The starting design was an 80-residue minibinder that laid two helices and a loop against a PadR N-terminal domain-containing transcription regulator from Lactobacillales.

Target sequence: MNNSQLLKGTLEGCVLAILNTKEVYGYELVYLLRQKGFNQVVGGTIYPLLQKLERQGCVTSIKRPSEDGPDRKYYTLTAKGQQQLAQFDKEWQTLTTIVADLLHTNQEEQE

Starting binder sequence: SFKERQKEQIELFIEDAKSKSPEETTEAFVAMLQFLLDEGGSRAKISREEVERYSARARETGDVEEQLAFLRKLKARYDQ

Predicted starting complex, target first:
């Protein structure tokens, strides 16, 4: 999936969704997003989102020991973050319904 | 491996910069340096002082070619 304004508008919600299932560190988050099809996501893409979410109280971080060296910063979703994810989910369902309706109208070729 | 992950992130950033404005690249560059510092821990090939210095310079100048040149130099540091 190529980078776009559409991608930017949905990426924050996708980050929240991943964090709702488990805590992750930064490289792991990048890996998971790329495996889902966000092929242009790198650390520079997601780190501003993580910092924003942390400032808003939606995400928190803790340091844990790592086999590869010093402690790693792990991110986890807060209760406020769970509320933000629920809001995104509702908004996404509304948006996708609207877009699907408009696209079906075009495919029916009323014209 | 750790070294390969760091190099891959840098390579992907440089490729992605081809489709970004200079302002977007500068903001992403600053974030990328902080990401590499934090994810690298004691193995980071960039210091906090360097992150602060190059981030400030990038914000002041917006010079994408200088930013990409530094990233290529940083990538080479992982090739000991």
């Amino acid at each position: 999936m190529n980078n776009s304004q559409l991608l930017k508008g949905t990426l924050e919600g996708c980050v929240l969704a991943i964090l709702n299932t488990k805590e992750v560190y930064g490289y792991e988050l990048v890996y998971l997003l790329r495996q889902k099809g966000f092929n242009q996501v790198v650390g520079g893409t997601i780190y501003p989102l993580l910092q924003k979410l942390e400032r808003q109280g939606c995400v928190t971080s803790i340091k844990r020991p790592s086999e590869d060296g010093p402690d790693r910063k792990y991110y986890t979703l807060t209760a406020k973050g769970q509320q933000q994810l629920a809001q995104f989910d509702k908004e996404w369902q509304t948006l996708t319904t609207i877009v699907a309706d408009l696209l079906h109208t075009n495919q029916e070729e009323q014209e | 491996s750790f070294k390969e992950r760091q190099k891959e992130q840098i390579e992907l950033f440089i490729e992605d910069a081809k489709s970004k404005s200079p302002e977007e690249t500068t903001e992403a560059f600053v974030a990328m340096l902080q990401f590499l510092l934090d994810e690298g821990g004691s193995r980071a090939k960039i210091s906090r002082e360097e992150v602060e210095r190059y981030s400030a310079r990038a914000r002041e100048t917006g010079d994408v070619e200088e930013q990409l040149a530094f990233l290529r130099k940083l990538k080479a540091r992982y090739d000991q």

On the binder's first helix, R5, Q6 and Q9 gathered around target Y27, while L12 reached target R34 and V42. On the second, A31 and M32 covered the target helix beginning at G43 and G44, F35 lay between that helix and the one carrying Y27, and Q34 and D38 met target Y47. Binder E39 hydrogen-bonded to the backbone of target G26 and Y27. Beyond it, binder S42 and R43 touched the target loop running from D68 to P70.

All structures and effects on binding described here came from computation rather than experiment. Each round altered the best design so far, the incumbent, and was compared with it.

## Round 1: S42W

The replacement S42W left predicted binding essentially unchanged. Serine in this binder loop had rested against target P70, and tryptophan did the same. An aromatic ring can stack well on proline, but the much larger side chain found no additional partner, and the starting design stayed.

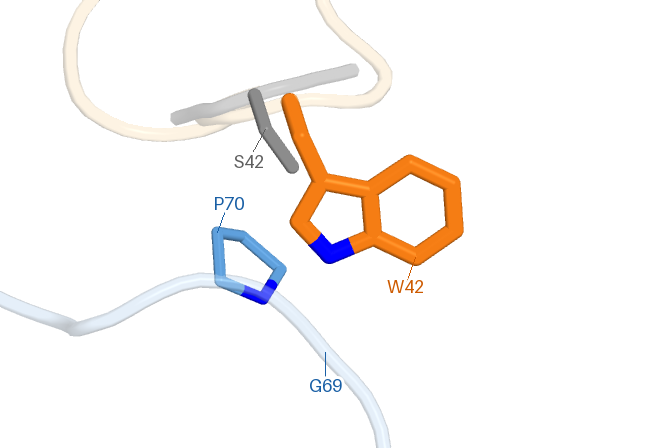
S42W near target G69 and P70, with the old side chain in gray, the new in orange and target residues in blue. In every panel, a dashed line is a polar contact in that particular model; only those that persist from model to model count as bonds in the text.

## Round 2: F35A and E39D

With F35A and E39D together, predicted binding was weaker, and the variant could not be placed reliably on the target. Binder F35 had touched target G26, Y27, V30, G43 and Y47, a span alanine cannot cover. Aspartate, one carbon shorter than glutamate, may also have fallen short of the backbone at target G26 and Y27. Either loss could have been responsible, and both replacements were dropped.

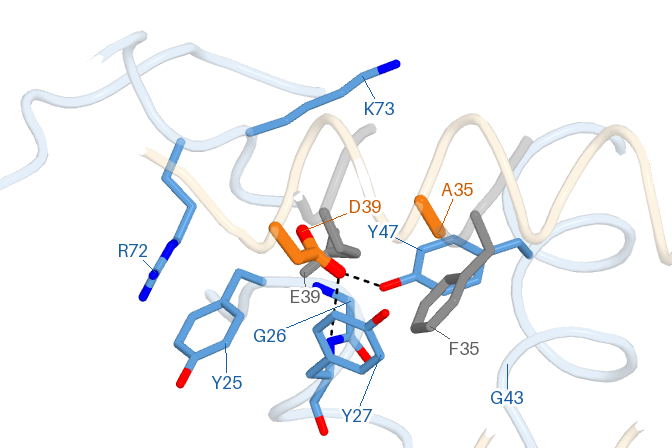
F35A and E39D, with target residues including G26, Y27, G43 and Y47.

## Round 3: D16P

D16P was predicted to be tolerated, with no gain to justify keeping it. The aspartate, on the binder's first helix, had only grazed target N3 and Q40, and proline made no consistent contact. Proline usually disturbs a helix, but no cost was evident here.

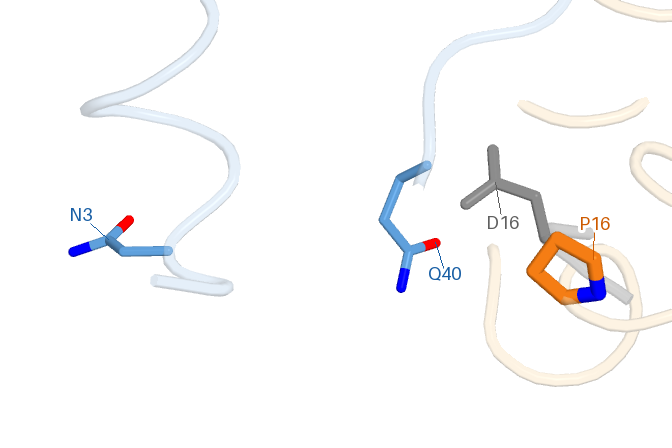
D16P beside target N3 and Q40.

## Round 4: Q9K and Q34A

The pair Q9K and Q34A was expected to reduce affinity and was discarded. Binder Q9 had lain against target Y27 and V42 and hydrogen-bonded to the backbone of target G43, while binder Q34 had leaned on target Y47. The variant had no dependable binding mode. Lysine may have put a charge in a confined space, or alanine may have uncovered the tyrosine; the round could not separate these possibilities.

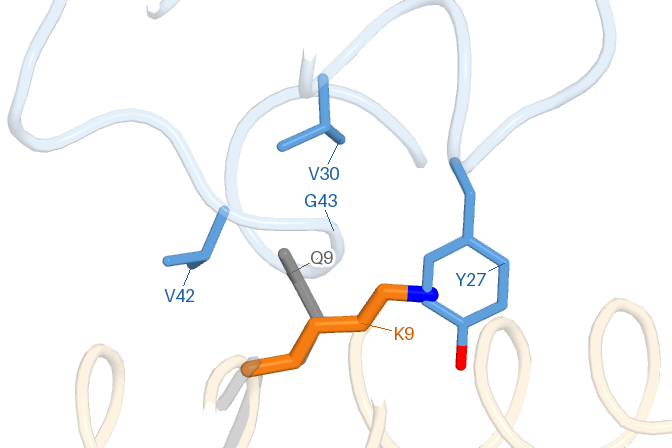
Q9K, with the variant laid onto the earlier design's pose, near target Y27, V30, V42 and G43.

## Round 5: F35L

F35L on its own scored below the incumbent. The phenylalanine had bridged two target helices, and with leucine the model no longer settled on a trustworthy arrangement. Hydrophobicity alone was apparently insufficient: a shorter, branched side chain may be unable to reach across target G26 and G43 toward Y47. Phenylalanine stayed.

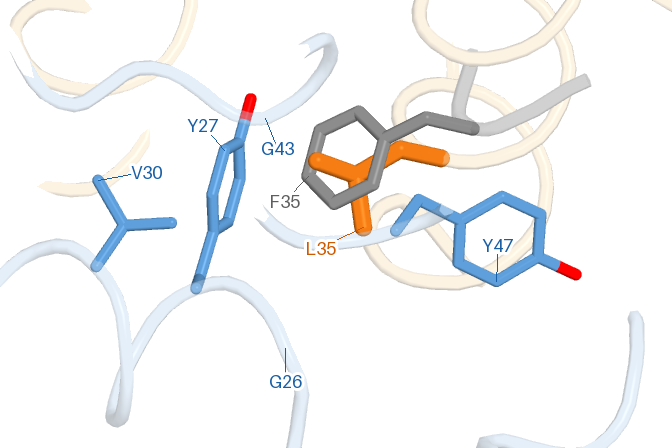
F35L among target G26, Y27, V30, G43 and Y47.

## Round 6: R5E

Predicted binding was stronger with R5E, which became the incumbent. Arginine on the binder's first helix had formed a salt bridge with target D68, but also sat close to the like charge of target R72. Glutamate paired with R72 instead, added a hydrogen bond to target Y25 and kept the contact with target Y27. Turning a repulsion into an attraction plausibly outweighed the lost bridge.

The surroundings adjusted too. Binder E8 took over from Q6 in hydrogen-bonding to target Y27, binder F35 lost touch with that tyrosine, and binder F2 and R43 settled against target P70.

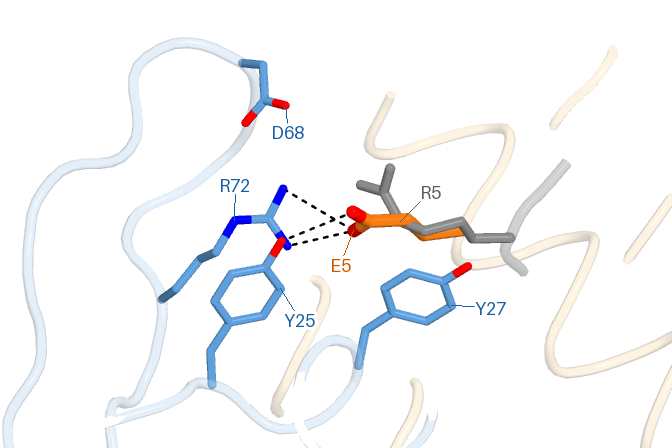
R5E with target Y25, Y27, D68 and R72.

## Round 7: R43P

R43P scored level with the incumbent and was not retained. The binder's loop arginine had lain along target G69 and P70, whereas proline had no lasting contact. Meanwhile binder F2 reached target R72 and binder E39 hydrogen-bonded to target Y75. Either the arginine contributed little or these additions made up for it.

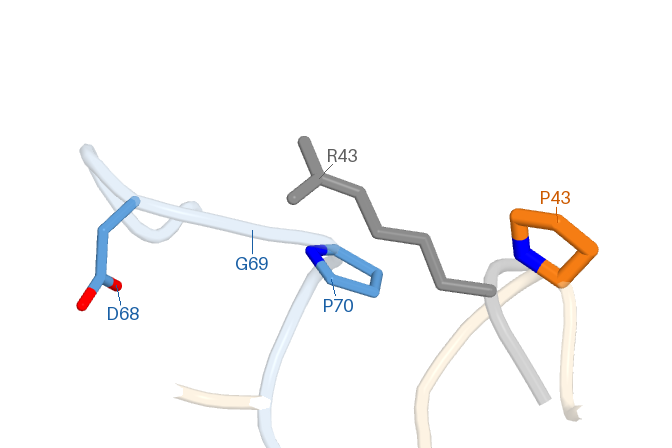
R43P opposite target D68, G69 and P70.

## Round 8: M32Q

M32Q was expected to enhance affinity greatly, and it was carried forward. Methionine on the binder's second helix had rested against target V42 and G43. Glutamine stayed against G43 and hydrogen-bonded to the backbone of both G43 and G44. Backbone groups in the first turn of a helix often lack partners, so a polar side chain is a reasonable fit there.

Other contacts changed as well, and the gain need not have come from those bonds alone. Binder Q6 regained its hydrogen bond to target Y27, binder E8 switched to target Y31, and binder Q9 gave up its bond to target G43.

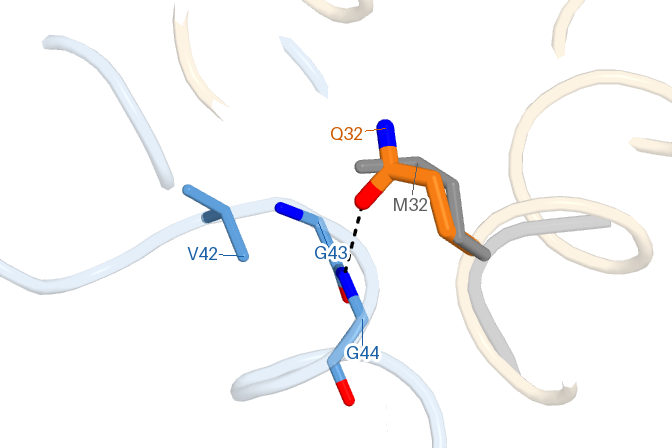
M32Q against target V42, G43 and G44.

## Round 9: D16Y and D63N

Combining D16Y with D63N was predicted to be advantageous, and the incumbent took on both. Binder D16 had by now been touching target Q40 and V42. Tyrosine lay against V42 and T45 instead, offering a broad ring to their methyl groups, and binder A28 came into contact with target G44. Binder position 63, in a loop, had no regular target partner before or after. The tyrosine was thus the likelier contributor, although neither replacement was tested alone.

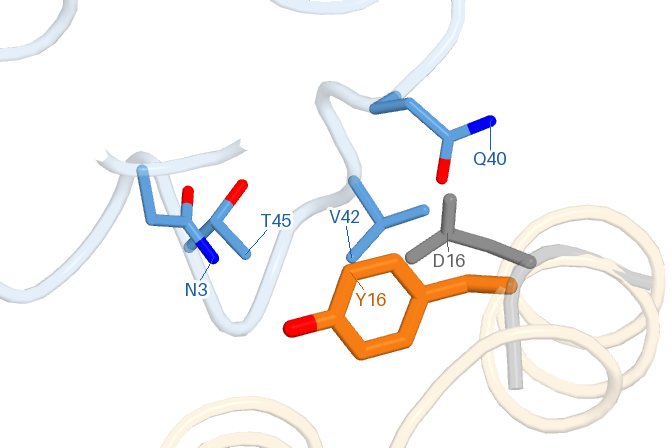
D16Y with target N3, Q40, V42 and T45.

## Round 10: Q32E

Q32E made no appreciable difference to predicted binding. Like glutamine, glutamate hydrogen-bonded to the backbone of target G43 and G44, consistent with a side-chain oxygen accepting bonds at the start of a helix. Binder L36 lost a contact with target Y27. The added charge brought no evident benefit, so glutamine remained.

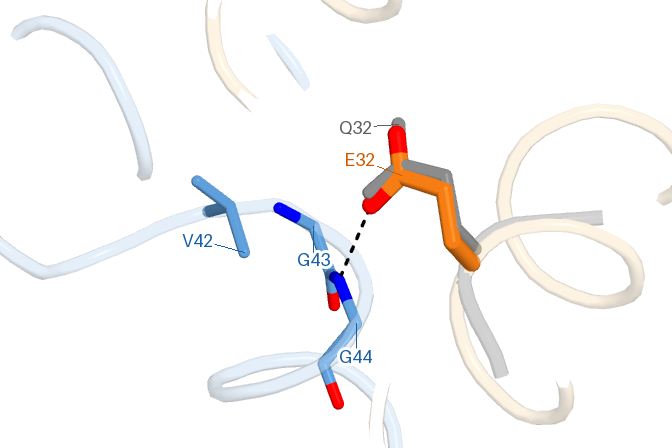
Q32E beside target V42, G43 and G44.

## Round 11: F35M

F35M was predicted to be tolerated, though it did not displace the incumbent. Methionine kept the phenylalanine's contacts with target G26, G43 and Y47 while giving up Y27 and V30. Binder E8 again replaced Q6 at target Y27, and binder F2 left target P70 for a backbone hydrogen bond to D68.

A long, flexible chain may span this site where leucine could not. However, leucine had been tried in the starting design, and the later interface may simply have been more forgiving.

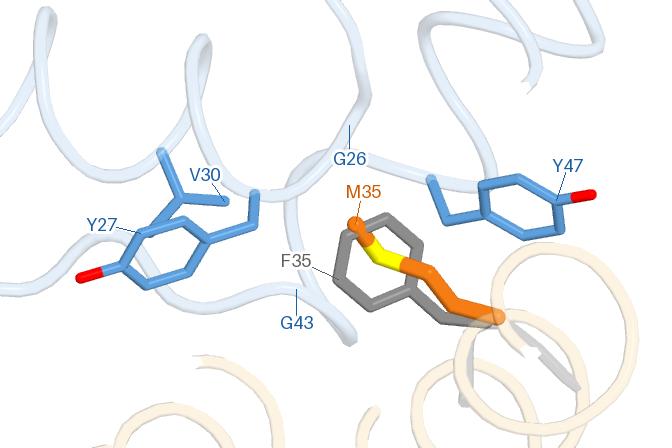
F35M among target G26, Y27, V30, G43 and Y47.

## Round 12: R43P

Tried in the updated incumbent, R43P again had a neutral effect on predicted binding and was set aside. The binder loop lost its contact with target G69 and P70, while binder E39 gained a salt bridge to target K73 and touched Y47 and Y75. In two backgrounds, then, the arginine had appeared dispensable.

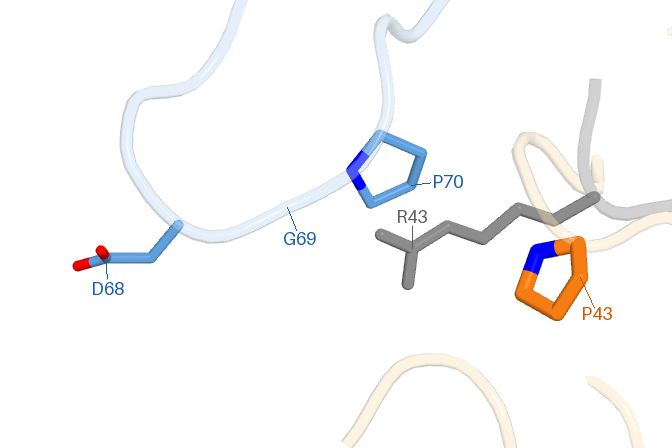
R43P near the target loop of D68, G69 and P70.

## Round 13: F2M

The F2M variant scored about the same as the incumbent. Near the binder's N terminus, phenylalanine had rested on target P70; methionine lay along target R72 instead. Binder E39 picked up target Y75, and binder L36 lost target Y27. This looked like an even exchange of peripheral contacts, and F2 was kept.

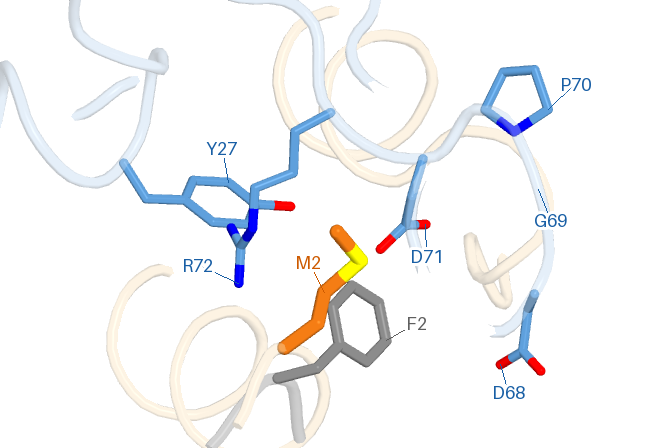
F2M with target residues including D68, P70 and R72.

## Round 14: F2M and Q32M

Pairing F2M with Q32M left expected affinity much as it was, and neither was adopted. Binder M2 again moved from target P70 to R72, now with a backbone hydrogen bond to target D68. Binder M32 covered target G43 and G44 without the glutamine's hydrogen bonds. The backbone of binder E5 also bonded to target Y31, so new contacts might have masked a loss.

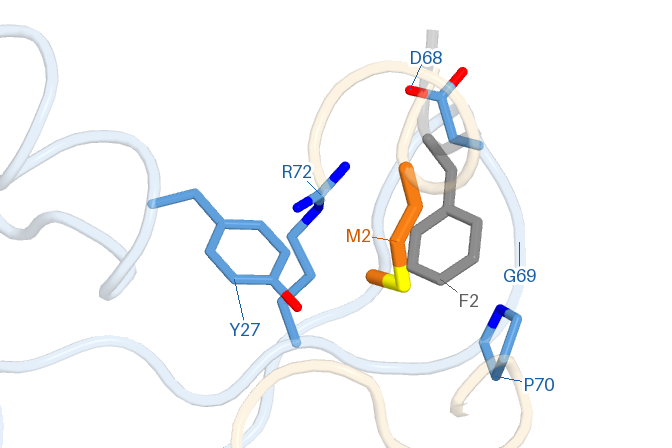
F2M near target Y27, D68, P70 and R72.

## Round 15: Q32M

Q32M alone also scored on a par with the incumbent, which kept its glutamine. Methionine traded the hydrogen bonds at target G43 and G44 for simple surface contact, while binder F35 lost target V30 and binder L36 lost target Y27.

This reversed round 8 without undoing its large predicted gain, and the contacts did not explain why. Perhaps the replacements from round 9 now steadied this region enough to make the hydrogen bonds unnecessary.

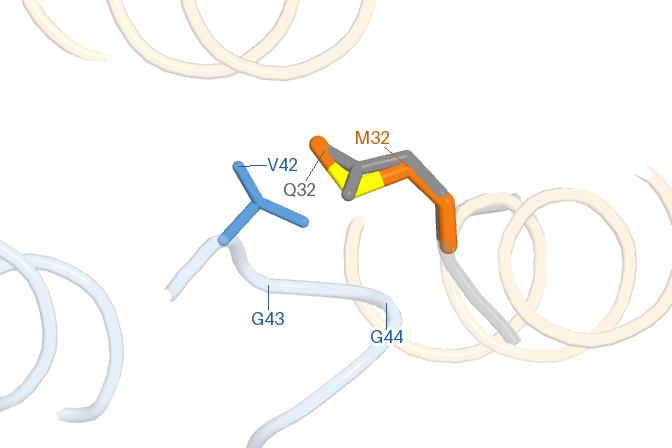
Q32M against target V42, G43 and G44.

## Round 16: A28G and G40P

Together, A28G and G40P were predicted to be damaging and were rejected. Both lay in the binder's second helix. Glycine at 28 scarcely reached target G44, which alanine had touched, while proline at 40 pressed against target Y27, which glycine had only brushed.

The binder shifted on the target. Its E8 gained a salt bridge to target R34 and its Q9 bonded to the backbone of target V41, but binder E5 lost target Y25 and binder F2 lost target P70. Both new residues can destabilize a helix, and either might have caused the movement.

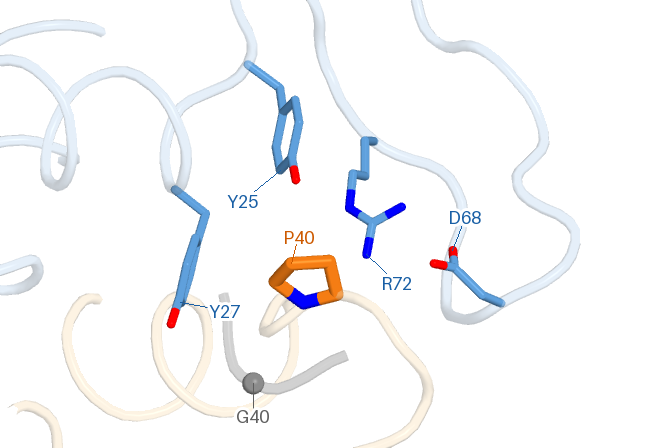
G40P, with the old binder laid onto the new pose, near target Y25, Y27, D68 and R72.

## Round 17: K20R

With K20R, predicted binding held steady. Lysine in this binder loop had made only glancing contact with target Q40, and arginine formed a hydrogen bond to it. Such a bond at the rim probably competes with water and adds little. The incumbent stood.

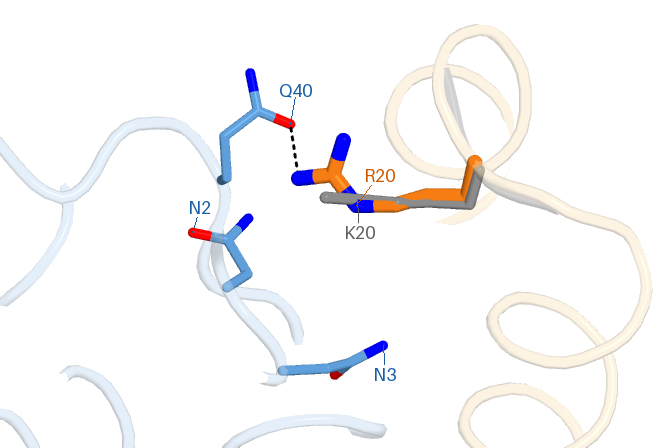
K20R near target N2, N3 and Q40.

## The final design and what the target wants

The best design overall was the one from round 9, carrying R5E, D16Y, M32Q and D63N. Its interface was modelled with confidence, and its predicted binding was far stronger than that of the start.

Final binder sequence: SFKEEQKEQIELFIEYAKSKSPEETTEAFVAQLQFLLDEGGSRAKISREEVERYSARARETGNVEEQLAFLRKLKARYDQ

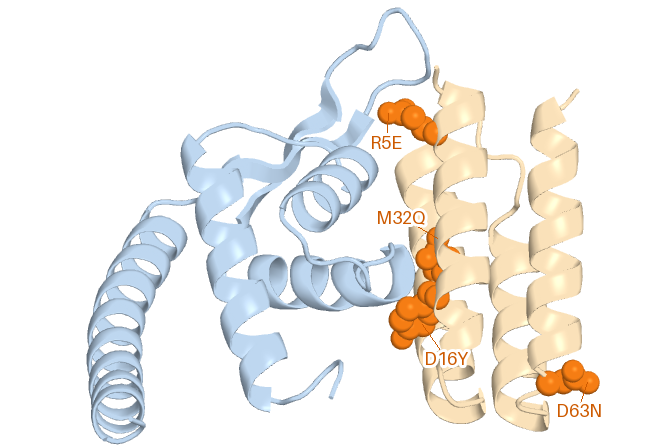
The whole final complex, with the target in pale blue, the binder in pale orange and side chains that differ from the start as orange spheres.

At the center, the predictions favored a long hydrophobic side chain at binder position 35, phenylalanine or methionine, spanning target G26, G43 and Y47. They preferred glutamate to arginine at binder position 5, facing target R72 and Y25. At binder position 32, glutamine gave a large gain opposite target G43 and G44, although glutamate and methionine later served equally well. Tyrosine at binder position 16, against target V42 and T45, was favored in company with D63N.

The predictions also supported keeping binder Q9 and E39 near target Y27, and binder Q34 by target Y47, though these were only changed in pairs. Peripheral binder positions 2, 20, 42 and 43 accepted the replacements tried without benefit. The things to avoid were leucine at binder position 35, a positive charge at position 5, and the combinations F35A with E39D, Q9K with Q34A, and A28G with G40P.